Substitutions in a nanobody directed at a Leucobacter DUF6891 protein

The starting design was a 113-residue nanobody (VHH), modelled against a DUF6891 domain-containing protein from Leucobacter, whose sequence here may represent a single domain. All structures and binding effects described below were computed, and none was measured. Residues are numbered sequentially along each chain, not by an antibody scheme.

Target sequence: MTEQAAAPVSTLAPAFAALGEIGVLAREAFPCCGSCGDAEIGAARDDSRVWRGYLFFDTQDAGNIAWDGDTHVSYGAFLDAYVTGDEWESLPEAAQESRYAEIVTALLLDEVFPVLERHGVTVTWNRDLATRVLLSGVALLEP

Starting design: DVQLVESGGGLVQPGGSLRLSCAASESIFGILALAWYRQGPGEQRELVAVINDYGIKEYADSVKGRFTISRDNAKNMVYLLMSNLRPEDTAVYYCNRSENAPWGQGTQVTVSS

Backbone model:
Amino acid sequence: MTEQAAAPVSTLAPAFAALGEIGVLAREAFPCCGSCGDAEIGAARDDSRVWRGYLFFDTQDAGNIAWDGDTHVSYGAFLDAYVTGDEWESLPEAAQESRYAEIVTALLLDEVFPVLERHGVTVTWNRDLATRVLLSGVALLEP
Amino acid sequence: DVQLVESGGGLVQPGGSLRLSCAASESIFGILALAWYRQGPGEQRELVAVINDYGIKEYADSVKGRFTISRDNAKNMVYLLMSNLRPEDTAVYYCNRSENAPWGQGTQVTVSS
Repeated sequence: MTEQAAAPVSTLAPAFAALGEIGVLAREAFPCCGSCGDAEIGAARDDSRVWRGYLFFDTQDAGNIAWDGDTHVSYGAFLDAYVTGDEWESLPEAAQESRYAEIVTALLLDEVFPVLERHGVTVTWNRDLATRVLLSGVALLEP
Repeated sequence: DVQLVESGGGLVQPGGSLRLSCAASESIFGILALAWYRQGPGEQRELVAVINDYGIKEYADSVKGRFTISRDNAKNMVYLLMSNLRPEDTAVYYCNRSENAPWGQGTQVTVSS
């Protein structure tokens, strides 16, 4: 059974579909709150392809599109696409943090952002994993 | 199919501490996030704490500073260390990987003087 796509919410939908083609699980208006998002996006991953990373904005962030034409997205990498469990657990905590930062930064800068920019989306990020990425030039789709 | 079994609940006095354990039947590496939820008497189940696979932790406001979630991939365990317990922390506590995954039986925590 193929993954069912949610109804498009914004003009980001074609870009998010293109991210799916490169193994980035991208969701609009997902889920209800930020603290739930990481658990729920991990559970939304299926086995239709090798998922390498994820990106989403929640329903509150969707509201910002209507007001400002922009939204902030949460993001990350699916570690099991990059390292084995044994390799990961052999690393001390500081090395785990550095390795994750390298993986996410490369994924965003080298692959995700070029896709978004080719779809006309303006991307702003300070390269700090503690902060979300700002996407601008976005509009809600009318019902 | 990963099964998650909660344990470590019990009766404690206000101000006390308790450590809950969540044992997985298989490797938890590759599970992006694991979380503790709780459901108090007559209440809806609520998220308490979440830990992702690279160690970022988030907590409900009601437990910040008092609860600590941790994850041991080598032992396939998730823990919730609860300190300075209050009567309102009385609930059945559940470990799960998402709200849509099957729920275990949970472990009862009762805080009473």

The nanobody sat on a largely helical surface where acidic and aromatic residues mingled. In CDR1, Phe29 lay against the target's Leu79 to Trp88 stretch, with Gly30, Leu32 and Ala33 reaching the region from target Asp38 to Arg45. CDR2 met target Leu79, Trp88 and Tyr100, and CDR3 met target Glu40. Framework residues Leu47 and Asn73 also made contact. Each design was built on and compared with the best one so far, termed the template. Substitutions always refer to the binder.

The first design carried Phe29Arg/Glu99Gly. Phe29 had packed against target Leu79, Asp80, Thr84, Gly85 and Trp88, while Glu99 in CDR3 had formed a backbone hydrogen bond with target Glu40. With these substitutions, the binder was predicted to hold the target far less firmly, and no reliable pose emerged. A charge on a partly nonpolar patch and a more flexible CDR3 could each have been costly, but their effects could not be separated.

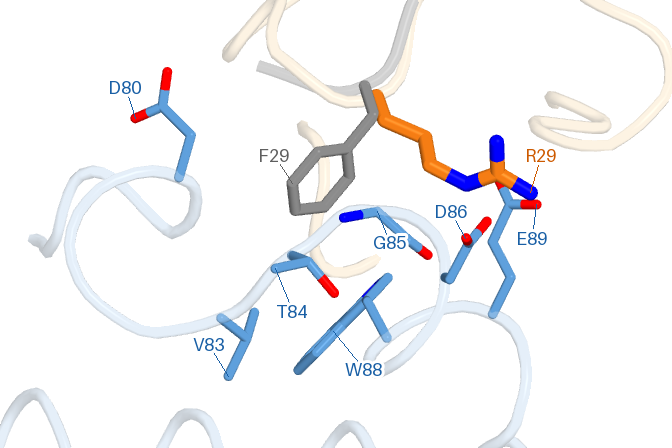
Phe29Arg laid onto the template's pose near target Asp80, Thr84 and Trp88, with the old side chain in gray, the new one in orange and target residues in blue. In every panel, a dashed line is a polar contact in that particular model; the text counts only contacts that most of the models share.

Ser98Asp changed a CDR3 residue that had only grazed target Ala39, Glu40 and Ala43. The variant showed a predicted loss of affinity. Its placement was uncertain, although repulsion between the new carboxylate and target Glu40 was a plausible cause.

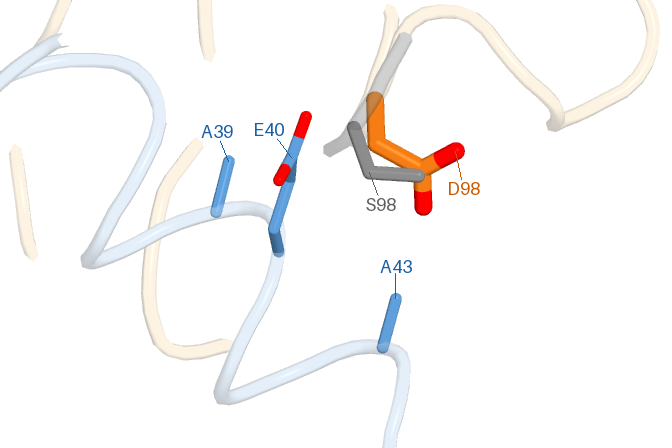
Ser98Asp beside target Ala39, Glu40 and Ala43.

Gly30Leu added a side chain in CDR1 where the backbone had hydrogen-bonded to target Arg45. It counted as a large setback for predicted binding, and the complex could not be modelled with confidence. The position may have lacked room for a side chain, or required a backbone conformation that glycine adopts most easily.

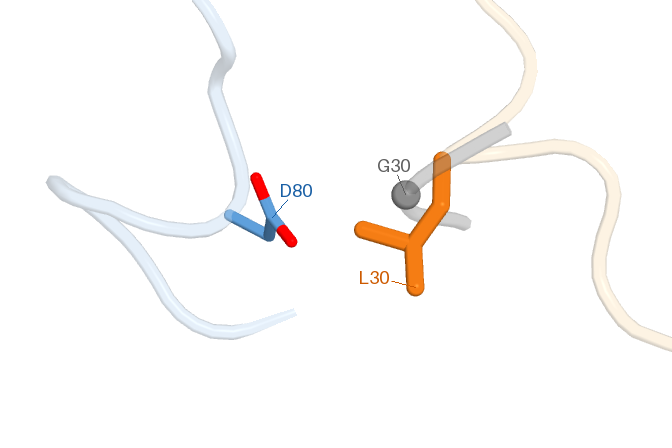
Gly30Leu near target Asp80.

Tyr54Trp enlarged a CDR2 aromatic residue that had rested on target Trp88 and Tyr100. The binder was predicted to hold the target about as firmly as before, and the template was retained. The indole kept both contacts and also reached target Leu129, so the site appeared to accept extra bulk without rewarding it.

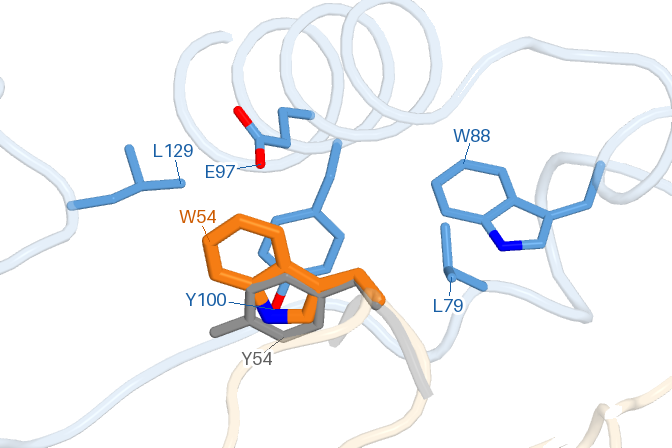
Tyr54Trp among target Leu79, Trp88, Tyr100 and Leu129.

Phe29Tyr/Arg97Met added a hydroxyl to the ring lying on the target's Leu79 patch and removed a CDR3 arginine that had brushed target Ala39. Predicted affinity fell, and no dependable pose was found. The hydroxyl may have been awkward to bury, or the positive charge may have been useful near an acidic surface.

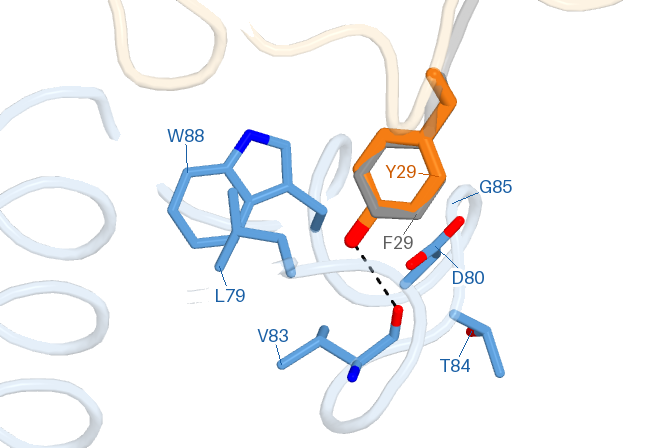
Phe29Tyr beside target Leu79, Val83, Thr84 and Trp88.

Asp53Ser/Glu58Asp shortened two CDR2 side chains. Asp53 had packed against target Leu79, whereas Glu58 had no persistent partner. The pair proved unfavorable for predicted binding and left the pose unresolved. Weaker packing at position 53 was one possible explanation, though neither substitution was isolated.

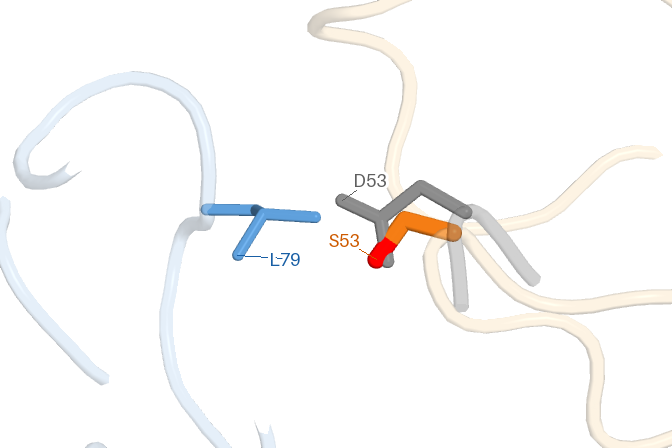
Asp53Ser next to target Leu79.

Glu58Lys reversed the charge of that same noncontacting CDR2 residue. The binder was expected to grip the target less firmly, and its position was poorly defined. The contacts did not explain this result, but it suggested that adding positive charge was not enough in itself, even against an acidic target.

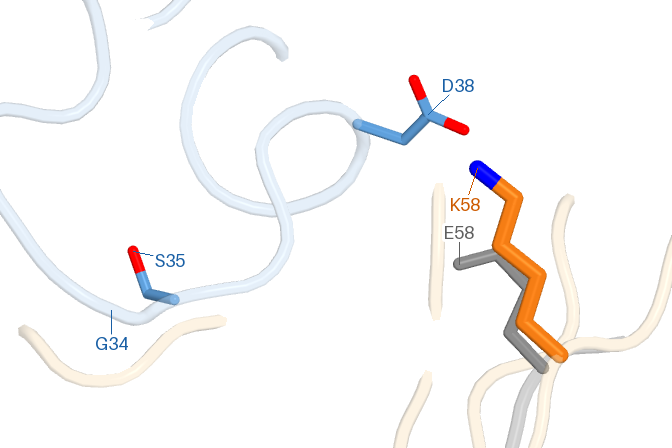
Glu58Lys near target Gly34, Ser35 and Asp38.

Ser98Thr/Asn100Asp altered two CDR3 residues at the edge of the interface, both of which had lightly touched target Glu40. The variant lost predicted affinity and gave no trustworthy pose. As with Ser98Asp, a new carboxylate near target Glu40 may have been repelled, although the branched threonine could also have contributed.

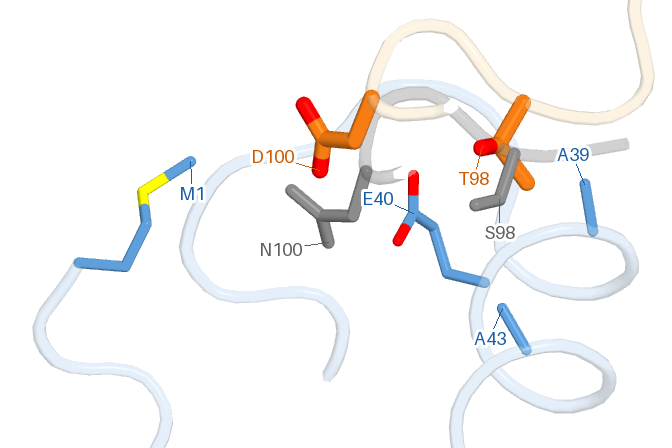
Ser98Thr/Asn100Asp with target Met1, Ala39, Glu40 and Ala43.

Gly30Thr/Ser98His enlarged both the glycine bonded to target Arg45 and the serine beside target Ala39, Glu40 and Ala43. The combination was strongly detrimental to predicted binding, with no clear docking arrangement. This agreed with the idea that position 30 needed glycine, but crowding by the histidine could not be excluded.

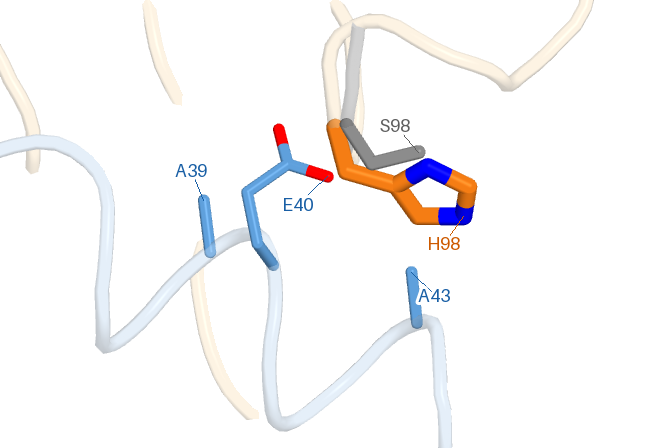
Ser98His laid onto the template's pose beside target Ala39, Glu40 and Ala43.

Asn52Arg lengthened a CDR2 residue that had made only marginal contact with target Asp38. With it, the binder was predicted to hold the target more firmly, and this design became the template. Arg52 formed a salt bridge with target Asp38 and hydrogen bonds with target Tyr54 and Tyr100. Its long, charged side chain probably reached partners that asparagine could not. Elsewhere, binder Phe29 picked up target Val83, and binder Ser98 and Asn100 engaged target Glu40 by packing and hydrogen bonding, respectively. Binder Ala33 lost its contact with target Asp38.

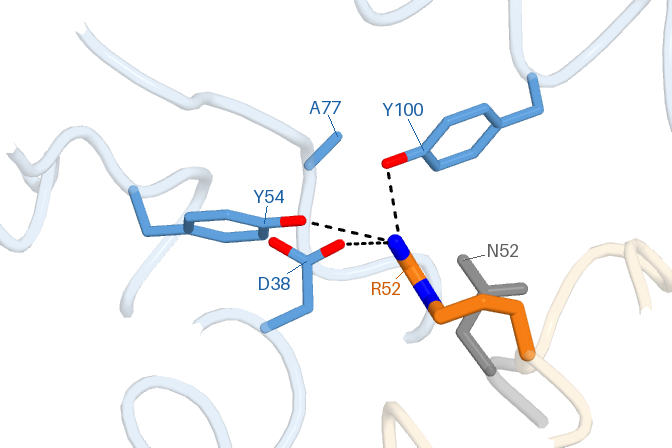
Asn52Arg among target Asp38, Tyr54, Ala77 and Tyr100.

Tyr54Gln replaced the binder ring that lay on target Trp88 and Tyr100 with a flexible amide. Predicted affinity was essentially unchanged, and the substitution was not kept. Gln54 retained only the contact with target Tyr100, while binder Arg52 gained packing against target Asp38. Together with the tryptophan variant, this suggested that the exact side chain at position 54 mattered little in this pose.

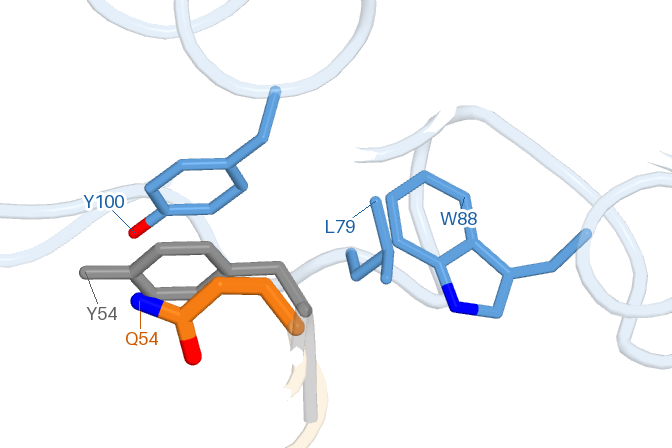
Tyr54Gln beside target Leu79, Trp88 and Tyr100.

Phe29Leu/Gly55Arg combined changes in CDR1 and CDR2. Phe29 had covered target Leu79, Asp80, Val83, Thr84, Gly85 and Trp88, whereas Gly55 had made no lasting contact. The pair was favorable for predicted binding, and both substitutions entered the template. Leu29 gave up target Gly85 and Trp88 but kept the rest of the patch, and Arg55 formed a salt bridge with target Glu97. The new ion pair and a compact hydrophobic fit were both plausible contributors, and neither could be credited alone.

The pose also shifted. Binder Tyr54 left target Trp88 and hydrogen-bonded to the backbone of target Leu79. Binder Asp53 exchanged its packing on Leu79 for a hydrogen bond with target Tyr54, while coming close to the like charge of target Asp38. Binder Arg52 lost its hydrogen bond to target Tyr100.

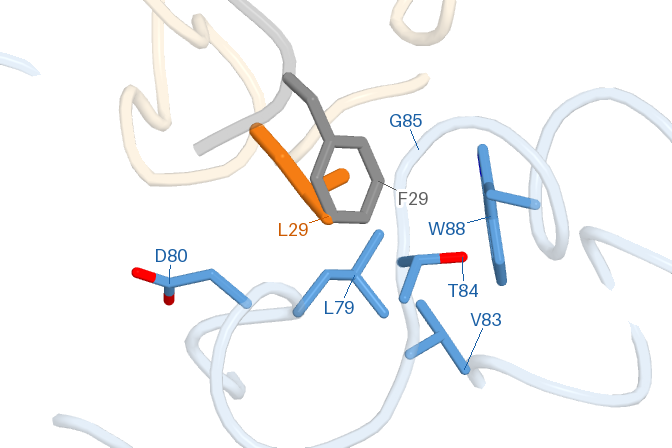
Phe29Leu against target Leu79, Asp80, Val83, Thr84, Gly85 and Trp88.

Ala33Asp/Tyr54Phe changed a CDR1 alanine that had packed on target Ala39, along with the CDR2 tyrosine now bonded to the backbone of target Leu79. The binder was predicted to hold the target much less firmly. Phe54 still packed on target Leu79 and Tyr100 but lacked the hydroxyl for the hydrogen bond, and Asp33 lay against target Glu40. Binder Arg52 lost its salt bridge with target Asp38. New bonds from binder Arg97 and the Leu32 backbone to target Glu40, and the easing of the Asp53 charge clash, evidently did not compensate. An acid beside the acidic helix was a likely liability. The hydroxyl may also have mattered in the shifted pose, although tyrosine had been replaceable earlier.

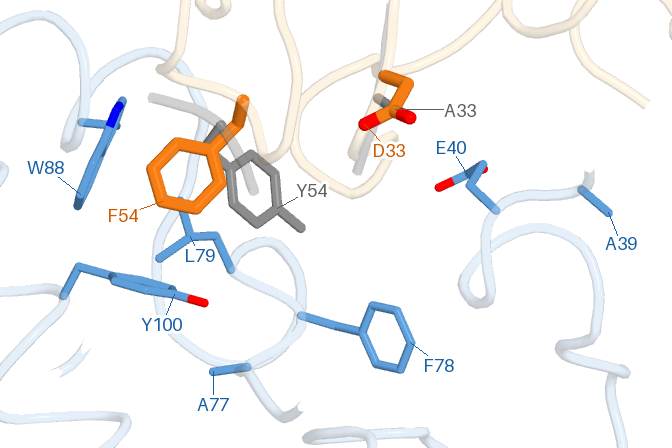
Ala33Asp/Tyr54Phe with target Ala39, Glu40, Leu79 and Tyr100.

Leu29Lys placed a charge on the CDR1 residue that had packed against target Leu79, Asp80, Val83 and Thr84. The variant suffered a large predicted loss of affinity and yielded no credible pose. Made on its own, this substitution supported the inference that position 29 needed a nonpolar side chain despite the neighboring aspartate, consistent with the earlier arginine and tyrosine designs.

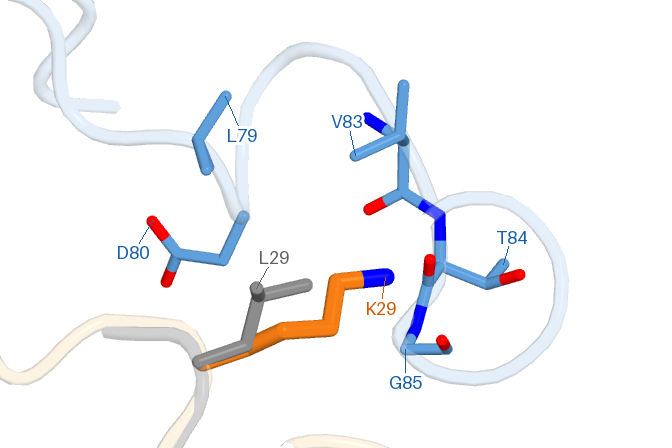
Leu29Lys laid onto the template's pose near target Leu79, Asp80, Val83 and Thr84.

Leu32Pro changed a CDR1 residue that had been touching target Asp38, Tyr54 and Phe78. It was beneficial for predicted binding and was carried forward. Pro32 kept only the contact with target Phe78, while binder Ser98 gained packing on target Ala39 and binder Asn100 on target Glu40. Proline may have stiffened CDR1 in a suitable conformation, or its smaller size may have let CDR3 settle closer.

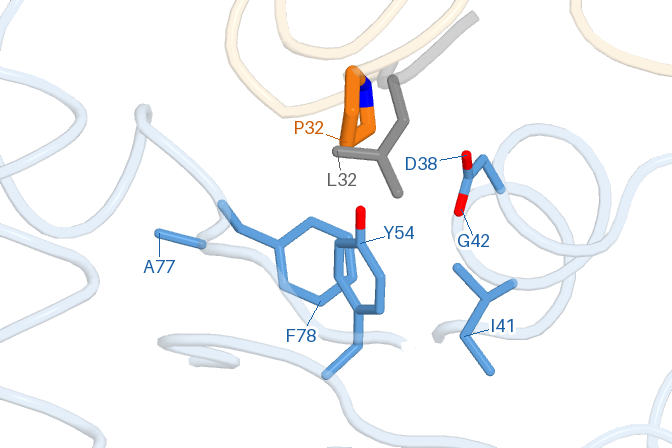
Leu32Pro among target Asp38, Gly42, Tyr54 and Phe78.

The best design overall carried Phe29Leu/Leu32Pro/Asn52Arg/Gly55Arg. It was predicted to bind far better than the starting design, and its interface was modelled with confidence.

Final design: DVQLVESGGGLVQPGGSLRLSCAASESILGIPALAWYRQGPGEQRELVAVIRDYRIKEYADSVKGRFTISRDNAKNMVYLLMSNLRPEDTAVYYCNRSENAPWGQGTQVTVSS

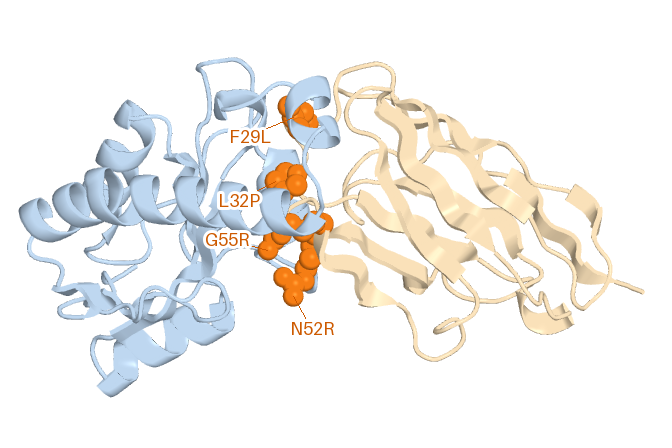
The final complex, with the target in pale blue, the binder in pale orange and the side chains that differ from the start as orange spheres.

Overall, the predictions favored a nonpolar residue at binder position 29 against target Leu79, Val83 and Thr84, glycine at 30 for the backbone bond to target Arg45, proline at 32 against target Phe78, and the original alanine at 33 against target Ala39. In CDR2, they favored arginines within reach of specific target acids. Arg55 paired with target Glu97, and Arg52 helped when introduced beside target Asp38, although it was not among the final model's main contacts. Binder Asp53 and Tyr54 supplied hydrogen bonds and packing around target Tyr54, Leu79 and Tyr100. The small, neutral Ser98 and Asn100 suited the target's Ala39 and Glu40, and framework Asn73 bonded to target Glu89. The predictions argued against charge at position 29, a side chain at 30, lysine at 58, and new acids at 33, 98 or 100 near target Glu40, although the evidence for 33 and 100 came only from paired substitutions.